Side-chain replacements in a nanobody against a MOSC domain protein

A helical tryptophan was the most distinctive residue of the binding site on this target, a MOSC domain-containing protein from an unclassified Pseudoalteromonas. All structures and effects on binding described here were computed, and none has been tested by experiment.

Target sequence: MAVLCAIGFKHLKGGPIFEADKAKVTKAEGVNLGLPRKPSNRQVTILSLEQWLEACSALNITLPWFTRRANLLVSGIEFNAGHIGKVINIGDLQLLVTGETEPCYKMDWVHPGLSAALNCYFRAGVTCKVINNANIEVGNAMHITEQLSLF

Starting nanobody: QVQLVESGGGLVQAGGSLRLSCAASRRDIRLLSYAWFRQAPGKEREFVAKIRTVFDTTTYGDSVKGRFTISRDNAEYLVYLQMDSLKPEDTAVYYCAARRTASRSNDESKFAYWGQGTQVTVSS

Predicted structure:
């Protein structure tokens, strides 16, 4: 079973990451706690705990999840290319998976080799676009569904 | 399914110390928080201490702050509660709990896995 483990946000571009237990997520602004993110393919980013820990293990290090600066941390799922175009459901929130998050070379400033370790298949997470307005809370169940046609 | 087992409880004189241990039945890297709760006879269960395993941050209830220390041993997947300067008011059944989230909440309803509890009795 997949679960929302943590929520991160920032007040300033490039600034420190803050944690919250709850957030409103909207089509207009993404995770509505700090800097708004207008609709785009990278409106909300999601990191898999298992894949983050794989990258850290490859370098024999321990780093907190917010080092990657993603909005959401989840566990119980490993992302892959088959998830692109599907819908991530977190509680009542629906997010369209738009692609793989590419690791920034600035990860190497944190630790040598980190960008390369994250460059292994979806370890840096997925990018999403918000489908509906909803509230989320750490502990919400998460699952992935197909985007169904209307009949 | 993860099972939690507490140990280290017992009878101790006021002013004394005890160290409680919590063992998980299997290693689960997805357990991001461990906490201790306690319940005295006739009272609601109350939060004692919490540790977030990946972040090494700790939180304490006001009544135990400065006297109790929560810690962990990653190699053996053990979580400890060192209880110093014990008072008769600390007498309770102590429960280990865990969850798959890094939530800042100390509410017991946010913890999914629970041990059976271990009795701590502090005499005058």
């Amino acid at each position: 079973m997949a679960v929302l483990c943590a929520i991160g946000f920032k007040h300033l571009k490039g600034g420190p990451i803050f944690e919250a237990d709850k957030a409103k997520v909207t089509k207009a602004e993404g995770v509505n706690l700090g800097l708004p993110r207008k609709p785009s393919n990278r409106q909300v980013t999601i990191l898999s705990l298992e894949q983050w820990l794989e990258a850290c293990s490859a370098l024999n290090i321990t780093l907190p999840w917010f080092t990657r600066r993603a909005n959401l941390l989840v566990s119980g799922i490993e992302f892959n290319a088959g998830h692109i175009g599907k819908v991530i459901n977190i509680g009542d929130l629906q997010l369209l998976v738009t692609g793989e998050t590419e690791p920034c070379y600035k990860m190497d400033w944190v630790h040598p080799g980190l960008s390369a370790a994250l460059n292994c298949y979806f370890r840096a997470g997925v990018t999403c676009k918000v489908i509906n307005n909803a509230n989320i809370e750490v502990g919400n169940a998460m699952h992935i569904t197909e985007q169904l046609s209307l009949f | 399914q993860v099972q939690l087992v507490e140990s280290g409880g017992g009878l101790v004189q006021a002013g004394g110390s005890l160290r409680l241990s919590c063992a998980a039945s299997r290693r689960d890297i997805r357990l991001l928080s461990y906490a201790w709760f306690r319940q005295a006879p006739g009272k609601e269960r109350e939060f004692v201490a919490k540790i977030r395993t990946v972040f090494d941050t700790t939180t304490y209830g006001d009544s135990v702050k400065g006297r109790f220390t929560i810690s962990r041993d990653n190699a053996e997947y053990l979580v400890y509660l060192q209880m110093d300067s014990l008072k008769p008011e600390d007498t309770a059944v102590y429960y280990c709990a865990a969850r798959r989230t890094a939530s800042r909440s100390n509410d017991e309803s946010k913890f999914a896995y629970w041990g059976q509890g271990t009795q701590v009795t502090v005499s005058s």

Residues are numbered sequentially along each chain, without an antibody numbering scheme. Initially, the nanobody's CDR1 lay against target Leu49, Glu50 and Leu53, its CDR2 reached target Trp65 and Glu19, and its CDR3 met the strands around target Cys5. Each candidate was built from and compared with the working design, the best obtained up to that point.

1. Arg100Gln, in CDR3, was predicted to bind the target far more loosely than the starting design. The arginine had hydrogen-bonded to the backbones of target Met1 and Ser75 and to the Ser75 side chain, while resting on Val3. The candidate could not be placed reliably, perhaps because the shorter, neutral glutamine could not sustain that network.

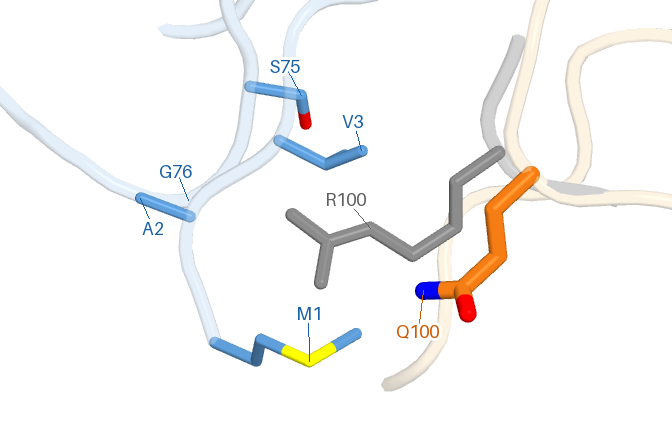
Arg100Gln near target Met1, Val3 and Ser75, with the old side chain gray, the new one orange and target residues blue. Here and below, any dashes link polar atoms that lie close in one sampled model; a bond that most other predictions lack is treated as absent in the text.

2. The affinity of the Arg100Lys candidate was estimated to be much lower than that of the working design. Again no dependable binding position emerged. Lysine retained the positive charge, suggesting that charge alone could not substitute for arginine's branched array of hydrogen-bond donors.

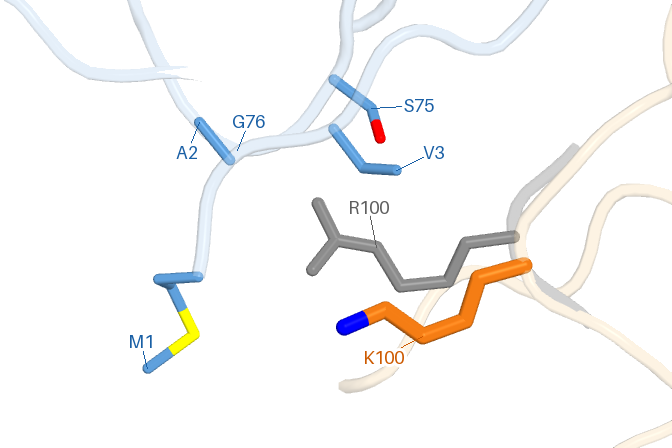
Arg100Lys near target Met1, Val3 and Ser75.

3. With Arg104Leu, in CDR3, the modelled binding was stronger. The arginine had contributed only a backbone hydrogen bond to target Asp21. Leucine kept it and also packed against target Glu19 and Asp21, presumably using the nonpolar portions of those acidic residues. This candidate became the working design.

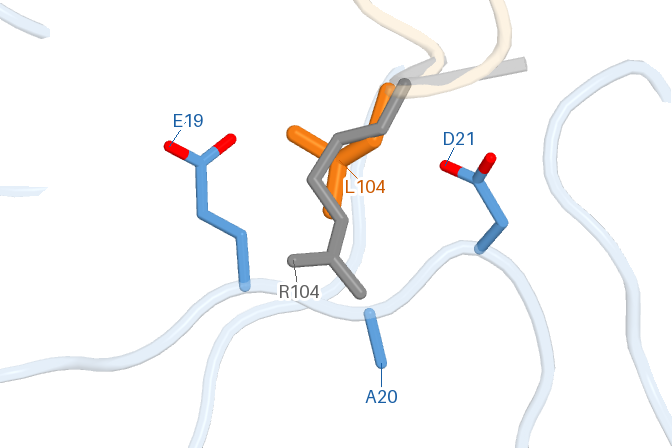
Arg104Leu beside target Glu19, Ala20 and Asp21.

4. The predicted affinity of Arg100Ala came out behind that of the working design. Alanine gave up the hydrogen bonds to target Met1 and Ser75 and only grazed Cys5. Nanobody Ile29 also left target Leu53, although Leu104 gained contact with target Ala20. As with glutamine and lysine, losing the arginine's donors was the likely cost.

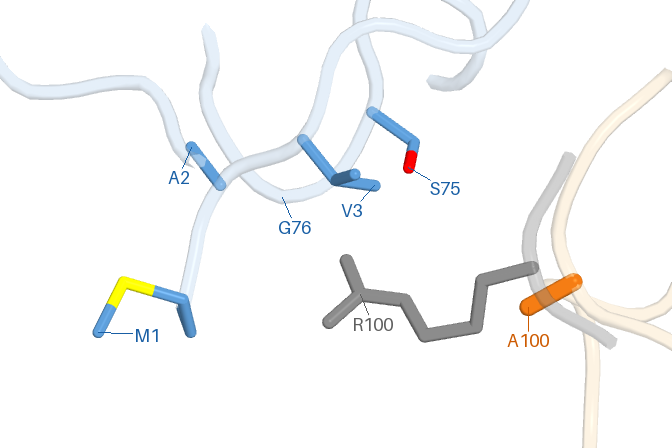
Arg100Ala near target Met1, Val3 and Ser75.

5. Phe55Trp, in CDR2, was predicted to tighten binding. Phenylalanine had lain against target Trp65 and Phe66. Tryptophan packed against Pro64 and Trp65 and hydrogen-bonded to the backbone of target Leu63. Its broader ring and NH donor, which phenylalanine lacks, probably suited this nonpolar patch edged by backbone. The replacement was carried forward.

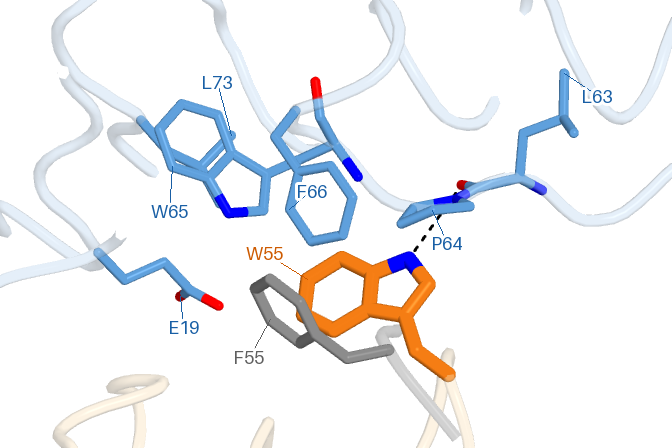
Phe55Trp among target Leu63, Pro64, Trp65 and Phe66.

6. Combining Ile29Val in CDR1 with Thr101Val and Ser105Tyr in CDR3 lowered the estimated affinity sharply. The original residues had contacted target Leu53, Cys5 and Val138, and Asp21, respectively. The candidate's placement was too uncertain to reveal new contacts, and no single replacement could be blamed.

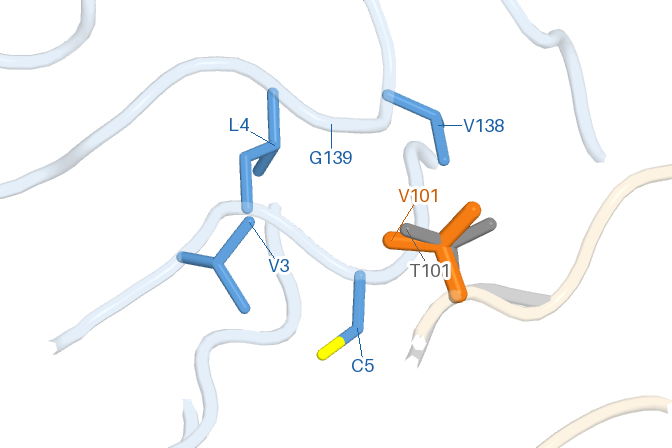
Thr101Val near target Val3, Cys5 and Val138.

7. The Ser105His candidate was expected to bind less strongly than the working design. Both residues hydrogen-bonded to target Asp21 through their own backbone, so the contacts did not explain the decline. A bulky ring may have been awkward at this point in the loop.

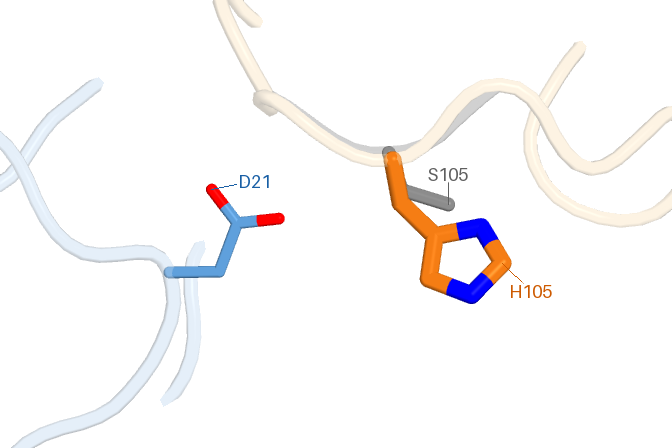
Ser105His beside target Asp21.

8. For Arg99Ile, in CDR3, the computed affinity came out about even. Neither side chain touched the target consistently. Nanobody Leu104 gained packing on target Ala20, while Arg30 lost its packing and Arg100 a hydrogen bond at target Ser75. These shifts may have offset one another, and Arg99 was retained.

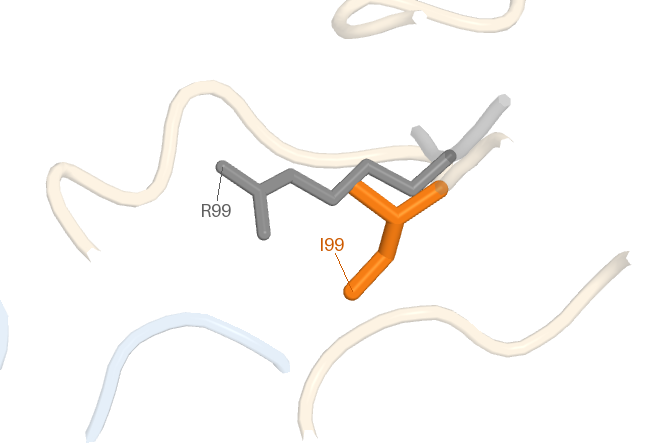
Arg99Ile, with no target residue close enough to be shown.

9. Val54Ile, in CDR2, was predicted to bind much like the working design. Valine had only brushed target Leu53 and Thr62, whereas the longer isoleucine settled against Leu53. This added hydrophobic contact was apparently insufficient by itself, and the working design stood.

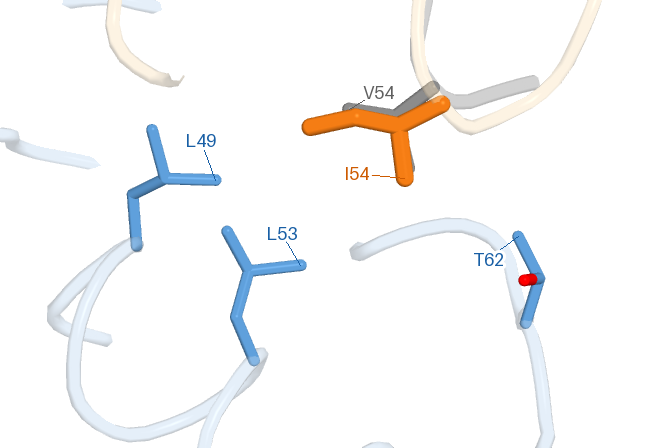
Val54Ile near target Leu49, Leu53 and Thr62.

10. With Val54Phe, Ser103Pro and Leu104Arg together, the estimated affinity was far lower. Phe54 reached target Leu53, Pro103 exchanged serine's hydrogen bond to target Asp21 for packing on Val138, and Arg104 kept its backbone bond to Asp21 but packed only on Glu19. Nanobody Arg30 gained hydrogen bonds to target Met1 and Ser75, as Arg100 lost its hold on Met1 and Val3. Trp55 lost target Pro64 and bonded to Glu19. Undoing the leucine of candidate 3 plausibly contributed, but the effects could not be separated.

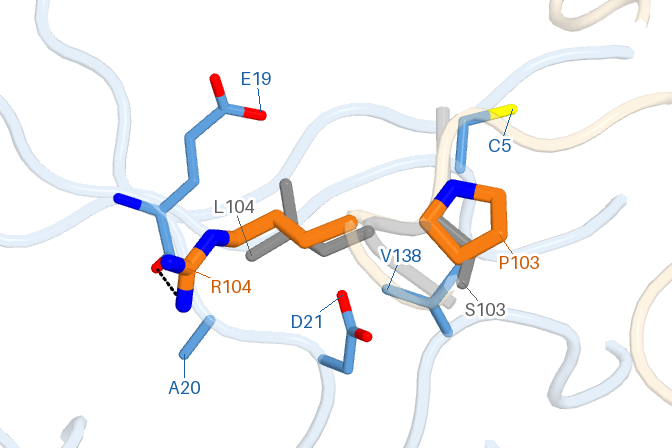
Leu104Arg and Ser103Pro near target Glu19, Asp21 and Val138.

11. The candidate carrying Leu31Ile in CDR1 and Val54Ile and Asp56Gly in CDR2 was predicted to bind more strongly. Ile54 packed on target Leu53, while positions 31 and 56 made no lasting contact before or after. Nanobody Arg30 now hydrogen-bonded to the backbones of target Met1 and Ser75 and to the Ser75 side chain, while Arg100 lost its Met1, Val3 and Ser75 side-chain contacts. Since Val54Ile alone had been neutral, the gain probably required at least one of the other replacements, perhaps through loop shape. All three entered the working design.

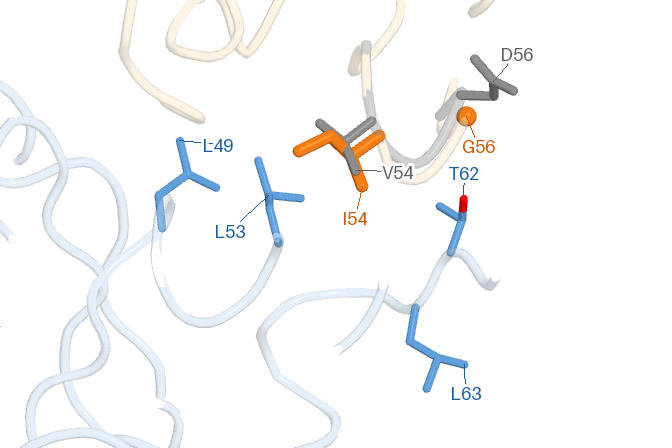
Val54Ile and Asp56Gly near target Leu49, Leu53, Thr62 and Leu63.

12. The modelled affinity of Ser105Asp came out level with that of the working design. The backbone hydrogen bond to target Asp21 persisted. Tolerance of aspartate, unlike histidine, suggested that compactness mattered more here than charge. Serine stayed.

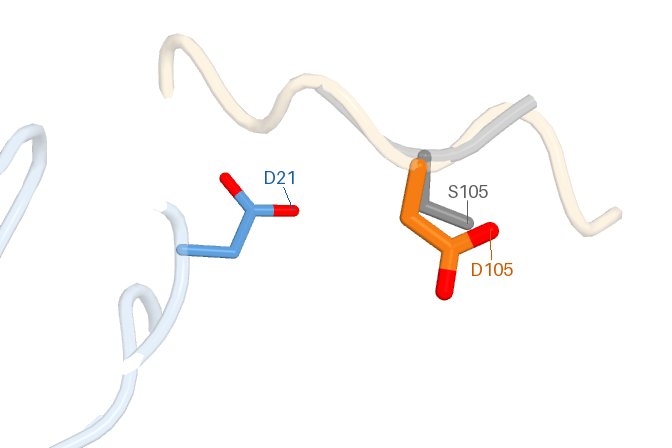
Ser105Asp beside target Asp21.

13. Tyr34Thr, in CDR1, was predicted to make the nanobody bind more tightly. Neither residue had a steady contact with the target, but nanobody Trp55 gained packing against target Leu49. The benefit was presumably indirect, with the smaller side chain perhaps letting the loops settle differently. This became the working design.

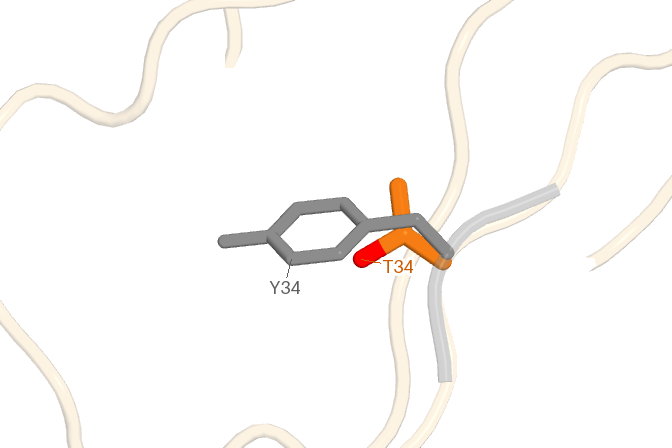
Tyr34Thr, with no target residue near enough to be drawn.

14. For Trp55Phe, the estimated affinity was far below that of the working design. Phenylalanine contacted target Trp65 and Phe66 but forfeited Leu49, Pro64 and the hydrogen bond to the Leu63 backbone. Nanobody Ile54 also lost target Leu53. The reversal supported the inference from candidate 5 that this patch favored the larger, hydrogen-bonding ring.

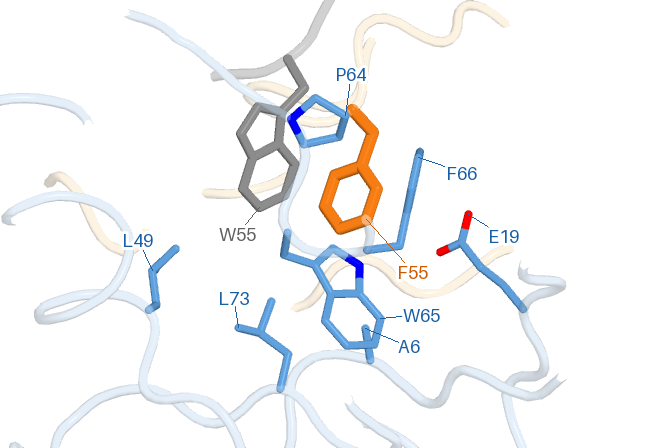
Trp55Phe among target Leu49, Pro64, Trp65 and Phe66.

15. Ala102Pro, in CDR3, was expected to bind much less strongly. Alanine had formed a backbone-to-backbone hydrogen bond with Cys5 in a target strand, and the candidate yielded no trustworthy complex. Proline lacks an amide hydrogen and restricts backbone angles, either of which could have disrupted this pairing.

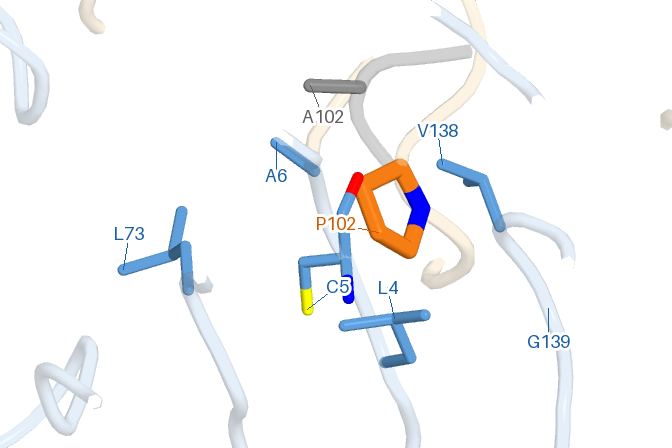
Ala102Pro, overlaid on the earlier design's pose, near target Leu4, Cys5 and Ala6.

16. The computed affinity of Thr101Ile came out roughly even. Threonine had packed against target Cys5 and Val138, and isoleucine contacted only Val138. The threonine hydroxyl thus seemed dispensable, but the larger side chain offered no advantage and was not adopted.

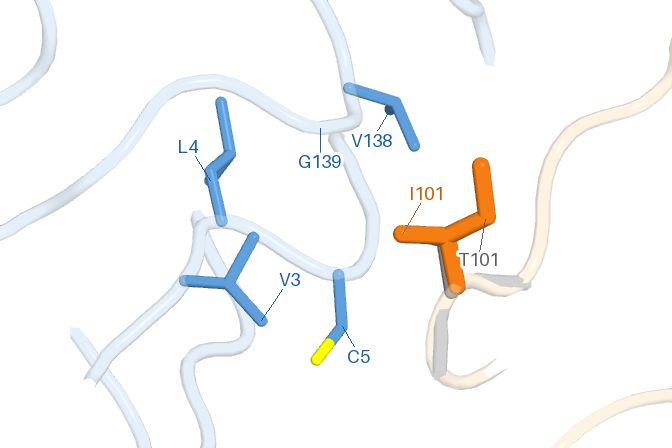
Thr101Ile near target Cys5 and Val138.

17. Ser103His was predicted to leave binding essentially unchanged. Serine's hydrogen bond to target Asp21 gave way to packing on Asp21 and Val138 and a hydrogen bond to the Val138 backbone. One set of contacts apparently compensated for the other, and serine was kept.

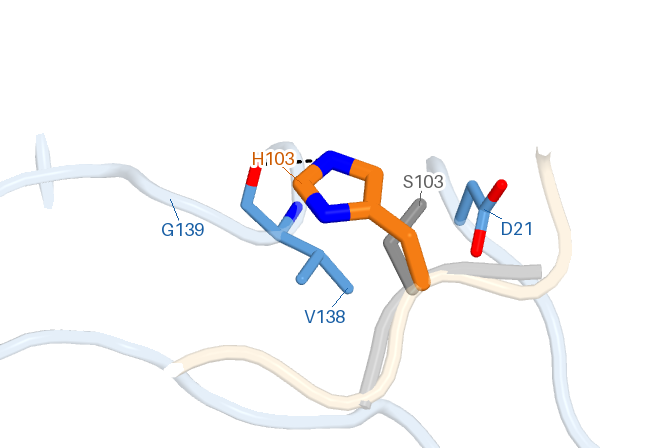
Ser103His near target Asp21 and Val138.

18. With Arg30Tyr, in CDR1, the estimated affinity was lower. Arginine had hydrogen-bonded to target Met1 and Ser75 and packed on Ser75 and Gly76. Tyrosine instead lay against target Leu49, Glu50 and Ser75 and bonded to Glu50. A single hydroxyl was probably a poor substitute for arginine's several donors.

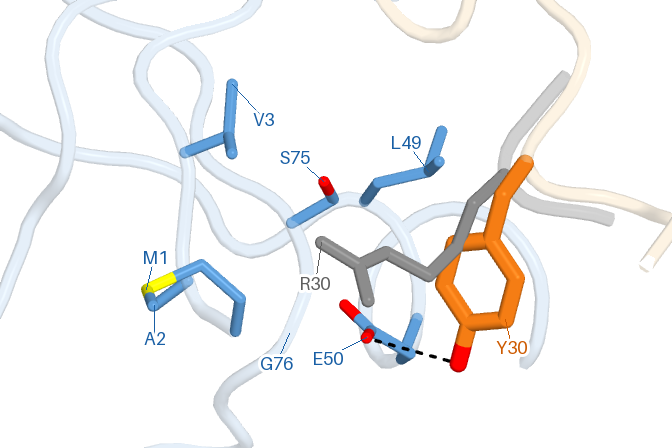
Arg30Tyr among target Met1, Leu49, Glu50, Ser75 and Gly76.

The best design overall was candidate 13, which carried Leu31Ile, Tyr34Thr, Val54Ile, Phe55Trp, Asp56Gly and Arg104Leu. Its interface was modelled with confidence, and its predicted binding was far stronger than that of the starting nanobody.

Final nanobody: QVQLVESGGGLVQAGGSLRLSCAASRRDIRILSTAWFRQAPGKEREFVAKIRTIWGTTTYGDSVKGRFTISRDNAEYLVYLQMDSLKPEDTAVYYCAARRTASLSNDESKFAYWGQGTQVTVSS

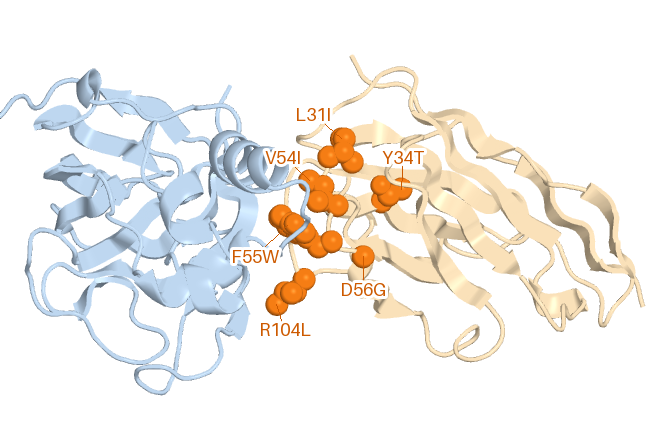
The final complex, with the target pale blue, the nanobody pale orange and side chains that differ from the start shown as orange spheres.

For this target, the predictions favored an arginine hydrogen-bonding to target Met1 and Ser75, supplied first from nanobody position 100 and finally from position 30. They favored tryptophan at position 55, covering target Leu49, Pro64 and Trp65 and bonding to the Leu63 backbone, and leucine at 104, against target Glu19 to Asp21. Threonine was preferred to tyrosine at 34, away from direct contact. Aliphatic residues at 29, 32 and 54 covered target Cys5, Leu49 and Leu53. Salt bridges from nanobody Arg52 to target Glu19 and from Lys110 to target Glu137 were present at start and finish, although neither was probed.

In CDR3, the models favored a backbone able to pair with target Cys5 from position 102 and to reach target Asp21 from 104 and 105. Position 101 accepted threonine or isoleucine, 103 serine or histidine, and 105 compact serine or aspartate. The changes to avoid, by these predictions, were proline at 102, histidine at 105, a return to phenylalanine at 55, and removal of whichever arginine held target Met1 and Ser75.